The target was the sigma subunit of an AP complex from Hamiltosporidium, or possibly one domain of that protein. AP complexes are adaptors that help sort cargo into transport vesicles.

Target sequence: MILKILGFNRKKEIRITRTYFKISIDDKTIIKEILLLKEPDKIIKKEKFTILFEKFASIILCFVVDNSENLFYISNAMNTFVIVLDKYFKRVCELNLIYSFDKVHYLLDNYICNGKVIETDEITILNKMNIFQEKILNEKY

Starting sequence of the 76-residue minibinder: GEEERERLKRRLRRLIDISMEAAEDVEEGKEEFKERLKRAVRAYKRYGDEENLKIFVKWAEELLAEIREARRRERA

This is the structural model for those sequences.
Amino acid sequence: MILKILGFNRKKEIRITRTYFKISIDDKTIIKEILLLKEPDKIIKKEKFTILFEKFASIILCFVVDNSENLFYISNAMNTFVIVLDKYFKRVCELNLIYSFDKVHYLLDNYICNGKVIETDEITILNKMNIFQEKILNEKY
Amino acid sequence: GEEERERLKRRLRRLIDISMEAAEDVEEGKEEFKERLKRAVRAYKRYGDEENLKIFVKWAEELLAEIREARRRERA
Repeated sequence: MILKILGFNRKKEIRITRTYFKISIDDKTIIKEILLLKEPDKIIKKEKFTILFEKFASIILCFVVDNSENLFYISNAMNTFVIVLDKYFKRVCELNLIYSFDKVHYLLDNYICNGKVIETDEITILNKMNIFQEKILNEKY
Repeated sequence: GEEERERLKRRLRRLIDISMEAAEDVEEGKEEFKERLKRAVRAYKRYGDEENLKIFVKWAEELLAEIREARRRERA
């Protein structure tokens, strides 16, 4: 299962956070450990969970998963998340994550449920994102 | 817990209300600031667990500072 998704910049500012299951390590500690690693490490193994991380759009994306997970499956899930963001925002950047965080979280709602990927088709996810944009145009603040 | 989440919701709502009022005094970028504030409201209504509310409060504080700086530059 995916336990947590975390996205942060090099100044340690959090841009994406979603917790599906509580873990024994806080976000500050995860960020510190990732920033201390030298390339090319993209995986941190812990006793009860594994942290996968990758760079995109000037941030570091991190998936924390239980140790039973297939790491190729998780790596593909991370890549799909970035691809959908990139197609939706037409070259995603950090400012998109800040100013459109509702859209980022809506993507996650339609992509991962209770730590499990529920959709693998990029086009289906993108269509749901576009429907959400129409819906929010009619919402009162 | 629930008590802390409700405190953060009240803080965030106050920040948004203050920011919306401040944005009305900005000529350049007003509509962009207002749209970002509307998105903040939608986000806290949908995604306002305690963890996210802490992050949203920080982002709202940063946005209010941006609005005030923009207003200051126009009046200086």

The site combined a largely helical stretch of the target, from Leu95 to Asp109, with a strand surface bearing Lys4, Arg15, Thr17 and Thr19, and loop residues such as Phe132 and Tyr141. All structures and binding effects described here were computed, and none was measured. Each variant was built on the current lead, the best design up to that point, and compared with it. Mutations always refer to the binder.

Trp59Asn, in the binder's third helix, had a large positive predicted effect. The starting design could not be placed reliably on the target, whereas the variant settled with Asn59 hydrogen-bonded to target Arg15 and resting against Ile98. A small amide probably suited this partly polar spot better than a bulky indole. This variant became the current lead.

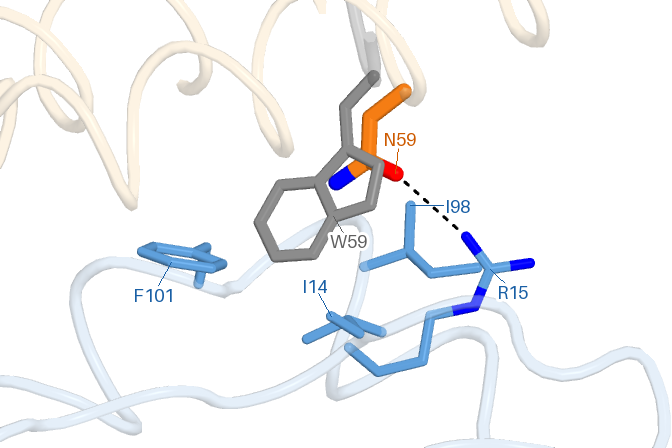
Trp59Asn beside target Ile14, Arg15, Ile98 and Phe101, with the old side chain gray, the new one orange and target residues blue. The close-ups each come from a single predicted structure, whose polar contacts are dashed; only those that persist from model to model count as bonds in the text.

With Tyr47Phe + Glu51Thr, predicted affinity fell sharply, and no dependable binding arrangement remained. Tyr47, in the second helix, had lain against target Asp102, His105 and Asp109, hydrogen-bonding to Asp109 and the Tyr106 backbone. Glu51, in the third, had formed a salt bridge with target Lys4 and a hydrogen bond to Thr19. The mutations removed both a hydroxyl and a charge, so either could have been responsible.

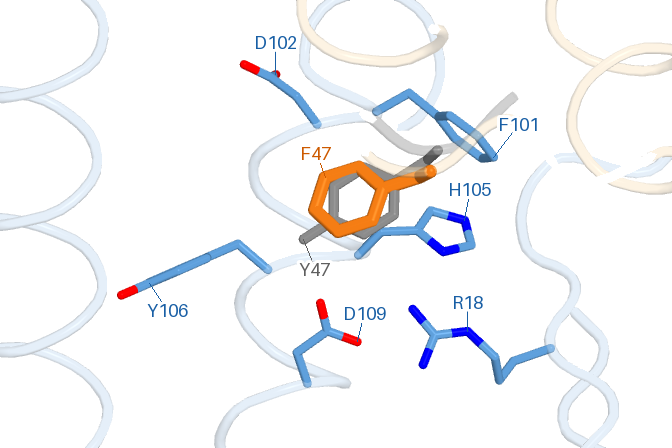
Tyr47Phe with target Arg18, Phe101, Asp102, His105, Tyr106 and Asp109.

Glu66Pro made predicted binding much weaker. Glu66 had hydrogen-bonded to target Tyr99 from the third helix, and with proline the binder's placement became uncertain. Proline lacks the backbone NH that a helix uses for hydrogen bonding, so the damage may have extended to the helix itself.

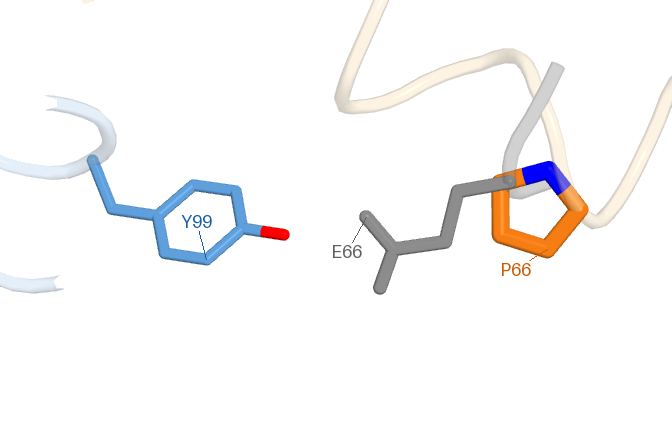
Glu66Pro and target Tyr99.

Predicted affinity dropped steeply with Ile55Phe. Ile55, also in the third helix, had nestled among target Ile14, Thr17 and Phe101, while the variant had no well-defined position. Phenylalanine kept the hydrophobic character, but its rigid ring was probably a poor shape for that space.

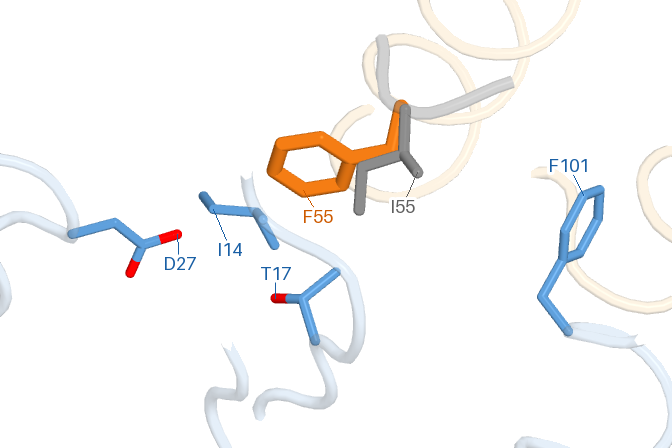
Ile55Phe with target Ile14, Thr17, Asp27 and Phe101.

For Asn52Ser, the predicted effect was strongly negative. Asn52 had leaned on target Phe101 from the third helix, and with serine the complex could no longer be modelled with confidence. The shorter side chain may have covered the ring less well, although that contact alone hardly explained so large a change.

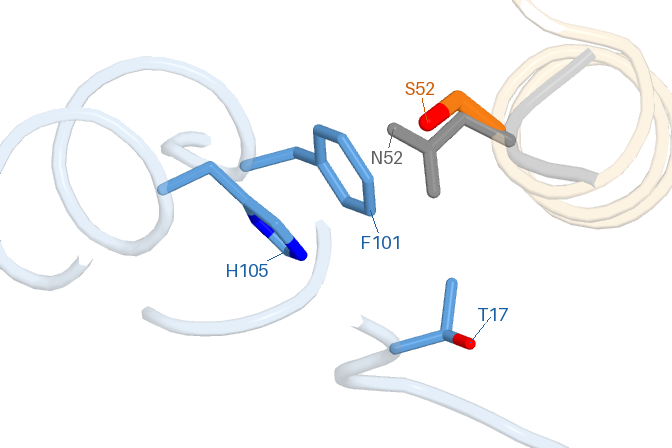
Asn52Ser near target Thr17, Phe101 and His105.

Phe56Ile + Asn59Phe gave clearly weaker predicted binding. Ile56 lay against target Phe101, as Phe56 had. Phe59 touched target Ile98 and Tyr99 but could not make asparagine's hydrogen bond to Arg15. Binder Ala43 gained contact with Phe101, while the third helix lost its packing on target Thr17 and Glu13. The missing hydrogen bond was a plausible cause, but this variant could not separate the two mutations.

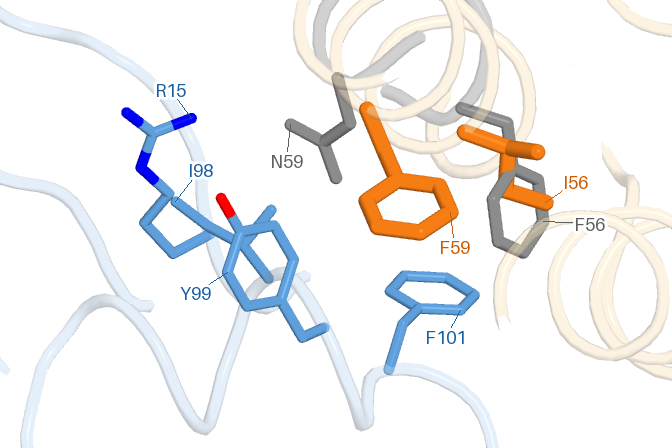
Phe56Ile + Asn59Phe with target Arg15, Ile98, Tyr99 and Phe101.

Tyr47Glu lowered predicted affinity greatly, leaving no trustworthy model of the complex. It removed the ring that had lain along the target helix and introduced a carboxylate where tyrosine had met target Asp102 and Asp109. Lost packing was a likely cause, perhaps compounded by repulsion.

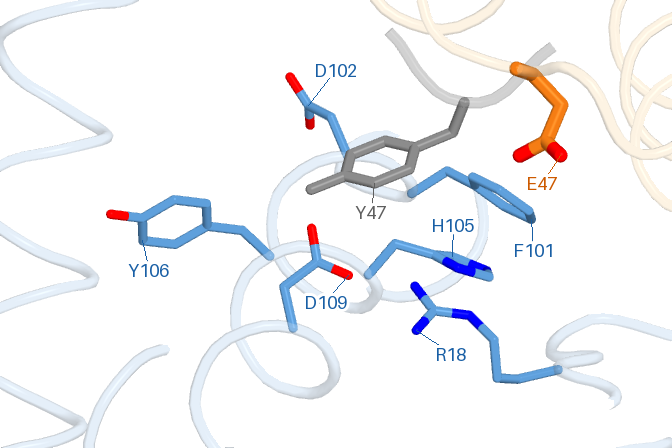
Tyr47Glu, overlaid on the earlier design's pose, with target Asp102, His105, Tyr106 and Asp109.

Glu66Lys left predicted binding essentially unchanged, and the lead was kept. Lys66 hydrogen-bonded to target Tyr99 just as Glu66 had, which is reasonable because a tyrosine hydroxyl can both donate and accept. Since reversing the charge was tolerated, the earlier proline result more likely reflected a disturbed helix.

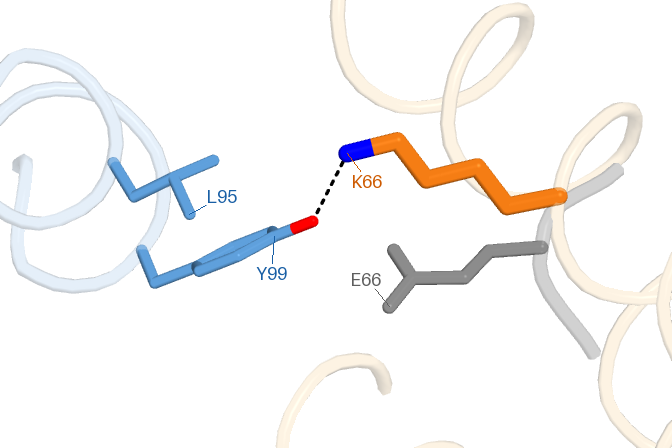
Glu66Lys beside target Leu95 and Tyr99.

The predicted effect of Leu37His + Glu51Phe was negative and large, with the binder no longer convincingly placed. Leu37, in the second helix, had only grazed target Tyr141, whereas Glu51 had engaged target Lys4, Thr17 and Thr19. Phenylalanine could supply neither the salt bridge nor the hydrogen bond, making it the likelier cause, though histidine might also have disturbed the binder's own packing.

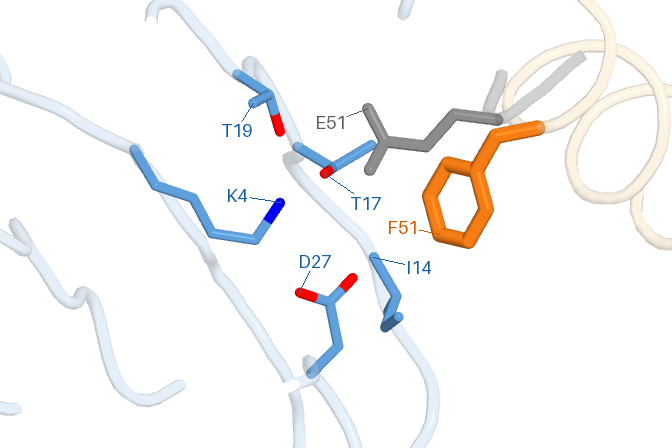
Glu51Phe with target Lys4, Ile14, Thr17, Thr19 and Asp27.

Predicted binding was far weaker with Tyr47Lys, and the binder again lacked a settled position. A positive charge might have seemed a good match for target Asp102 and Asp109, yet neither charge had substituted for tyrosine. This suggested that the site needed the flat ring, probably along with its hydrogen-bonding hydroxyl.

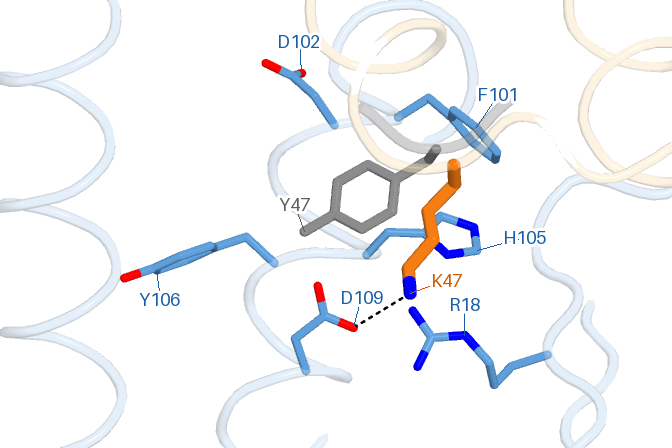
Tyr47Lys with target Arg18, Phe101, Asp102, His105, Tyr106 and Asp109.

Glu51Met caused a steep fall in predicted affinity. Methionine has a similar reach to glutamate but no carboxylate for target Lys4 and Thr19, and no reliable complex emerged. This variant isolated position 51, and it implied that those polar interactions outweighed any cost of placing glutamate near target Asp27.

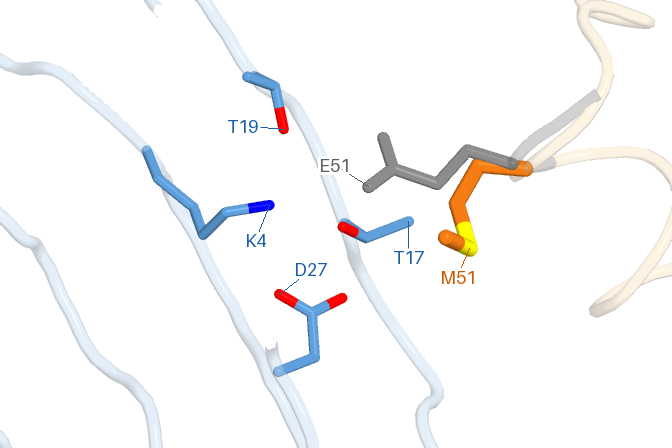
Glu51Met with target Lys4, Thr17, Thr19 and Asp27.

Arg39Ser, in the second helix, had a roughly neutral predicted effect and was not carried forward. Arg39 had sat near the like charge of target Lys103, while Ser39 hydrogen-bonded to target Asp102 and the Tyr99 backbone. Other contacts appeared, including a hydrogen bond from binder Asp17 to target Tyr141, but binder Arg46 lost its hold on target Phe132 and Glu139. Gains and losses apparently cancelled.

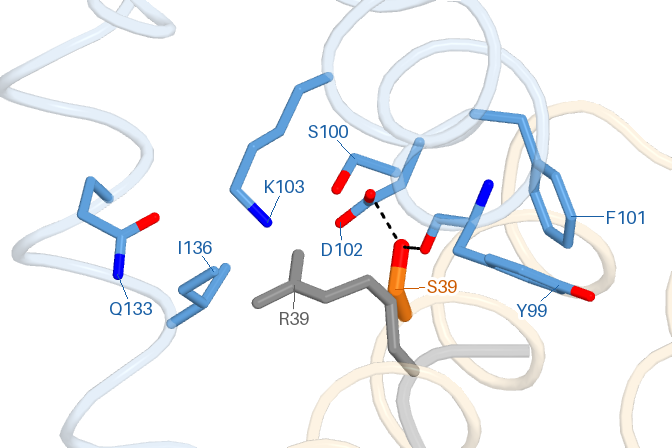
Arg39Ser with target Tyr99, Ser100, Phe101, Asp102 and Lys103.

With Ile55Leu, predicted binding weakened greatly. The packing against target Ile14, Thr17 and Phe101 gave way to an uncertain placement. Leucine is the same size as isoleucine but branches one carbon farther from the backbone, so this position appeared sensitive to shape as well as bulk.

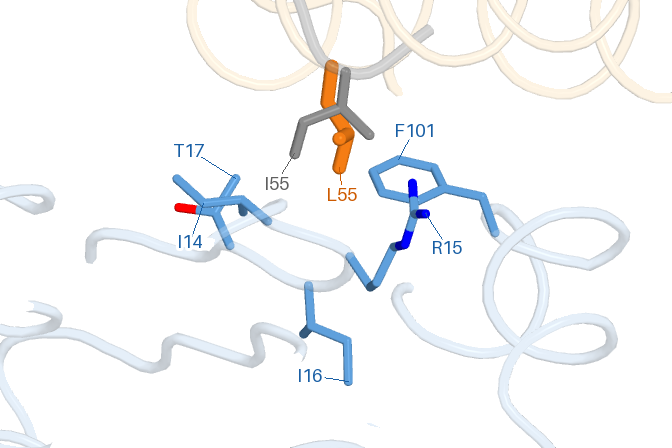
Ile55Leu with target Ile14, Arg15, Ile16, Thr17 and Phe101.

Predicted affinity held about steady with Arg39Gln, so the lead stayed the same. Glutamine removed the positive charge near target Lys103 but only brushed Tyr99 and Ser100. At target Tyr141, binder Arg42 made contact while Met20 and Val41 lost it. As with serine, relieving the apparent repulsion brought no net benefit.

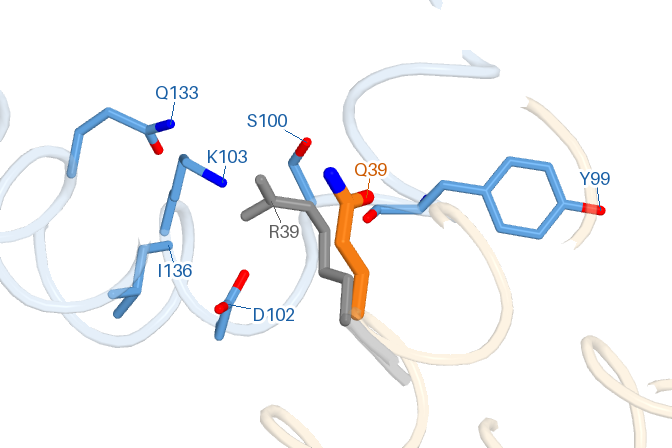
Arg39Gln with target Tyr99, Ser100, Asp102 and Lys103.

Ala40Leu + Ile55Val made predicted binding much stronger. Ala40, in the second helix, had made no consistent target contact, whereas Leu40 reached target Tyr99. Val55 kept Ile14 and Phe101 as partners but gave up Thr17. Binder Ala43 and Tyr47 also came against target Phe101, although binder Arg42 now lay near the like charge of target Lys103.

Leucine plausibly added hydrophobic packing, while valine preserved the branch close to the backbone that the leucine and phenylalanine at position 55 had lacked. Their separate contributions were unknown, and both passed into the new current lead.

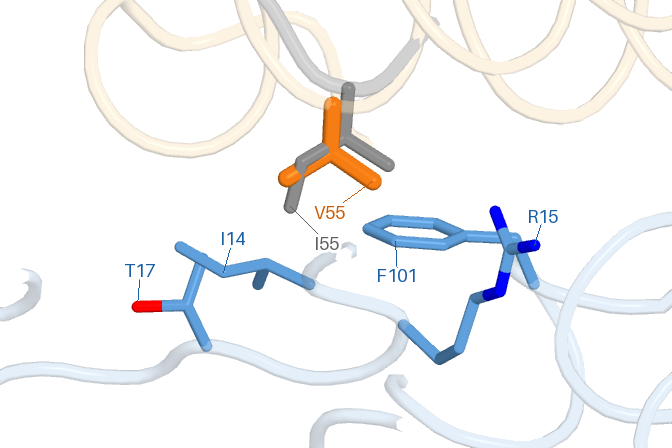
Ile55Val with target Ile14, Arg15, Thr17 and Phe101.

Arg39Ile + Glu51Arg had a strongly negative predicted effect, and the binder's position became unreliable. In the current lead, Arg39 had rested on target Tyr99, and Glu51 had paired with target Lys4 while hydrogen-bonding to Thr17 and Thr19. Arginine at position 51 put a positive charge where Lys4 had found a negative partner. That fitted the other results there, although isoleucine at position 39 was never tested alone.

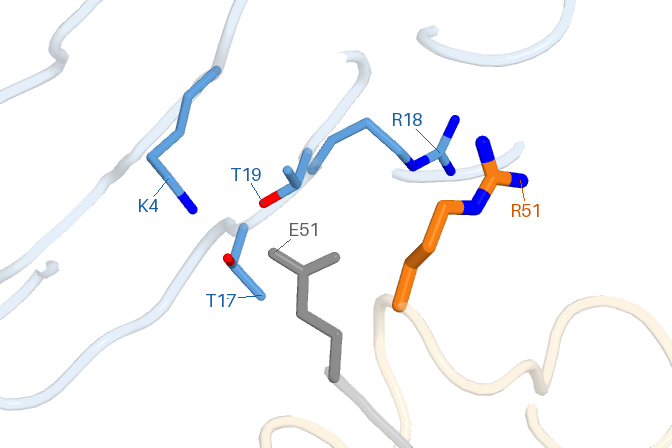
Glu51Arg with target Lys4, Thr17, Arg18 and Thr19.

Predicted affinity rose clearly with Phe56Ile, which became part of the current lead. Both side chains lay against target Phe101, and some packing elsewhere was lost, including that of binder Tyr47 on Phe101, so the contacts did not explain the gain. The result pointed toward Asn59Phe as the liability in the earlier pair, though the surrounding sequence had since changed.

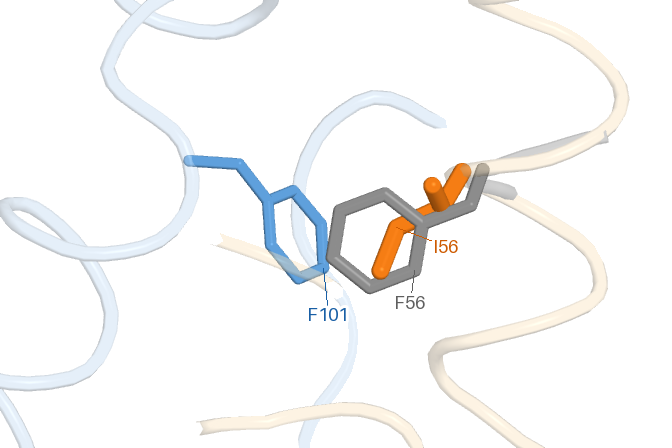
Phe56Ile and target Phe101.

Under Glu32Lys + Arg36Gly, both in the second helix, predicted binding became much weaker. Neither residue at position 32 touched the target consistently. Arg36 had lain against target Tyr99, which glycine scarcely reached. Binder Leu40 also lost Tyr99, and binder Glu62 lost its salt bridge with target Arg15. Glycine may have both uncovered the ring and loosened the helix, but a contribution from Lys32 could not be excluded.

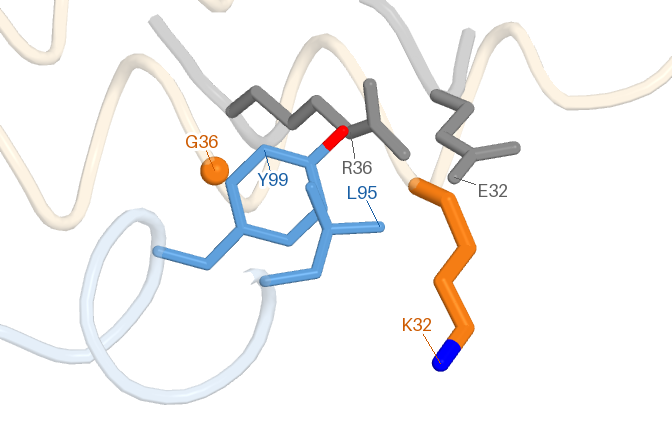
Glu32Lys + Arg36Gly, with target Leu95 and Tyr99.

Lys38Arg made no appreciable difference to predicted affinity and was not adopted. Lys38 had touched target Tyr141 from the second helix, while Arg38 found no lasting partner on the target. That contact therefore seemed dispensable.

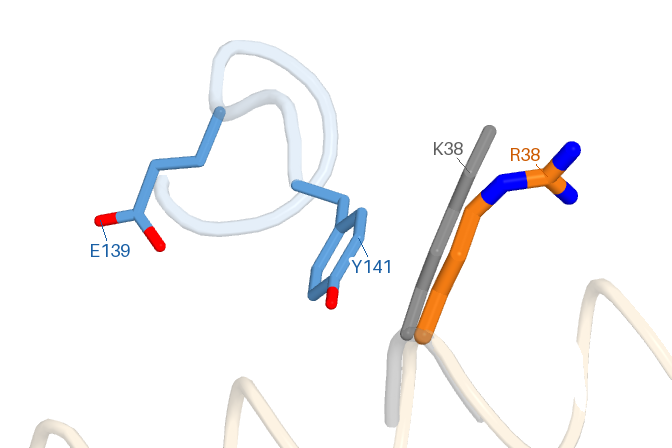
Lys38Arg near target Glu139 and Tyr141.

The best design overall carried Ala40Leu + Ile55Val + Phe56Ile + Asn at position 59 from Trp59Asn. Its predicted binding was far stronger than that of the starting design, and its interface was modelled with confidence.

Final sequence: GEEERERLKRRLRRLIDISMEAAEDVEEGKEEFKERLKRLVRAYKRYGDEENLKVIVKNAEELLAEIREARRRERA

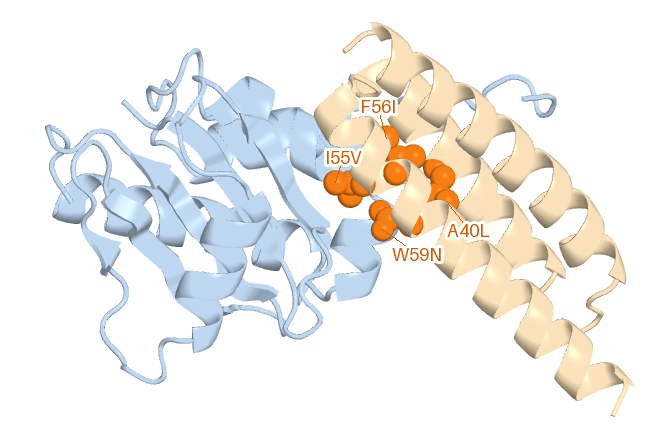
The whole final complex, with the target pale blue, the binder pale orange and side chains that differ from the start shown as orange spheres.

The predictions favored a binder whose second and third helices placed well-matched polar groups around a closely fitted hydrophobic patch. Binder Tyr47 supplied a ring and hydroxyl for the target helix near His105 and Asp109, and Glu51 supplied a carboxylate for target Lys4, Thr17 and Thr19. Every variant that replaced either had much weaker predicted binding. Position 59 favored a small amide able to hydrogen-bond to target Arg15, which also formed a salt bridge with binder Glu62.

Around target Phe101, the predictions favored compact side chains branched near the backbone, with isoleucine or valine at binder position 55 and isoleucine at 56, together with the original Asn52. Target Tyr99 was covered by binder Arg36, Arg39, Leu40 and Leu63, with the evidence for positions 36 and 40 coming only from paired mutations. Binder positions 38, 39 and 66 tolerated the polar replacements tried.

The changes to avoid, according to these predictions, were a charged residue at binder position 47, loss of the acid at 51, serine at 52, leucine or phenylalanine at 55, a large aromatic at 59, and proline or probably glycine within the contacting helices.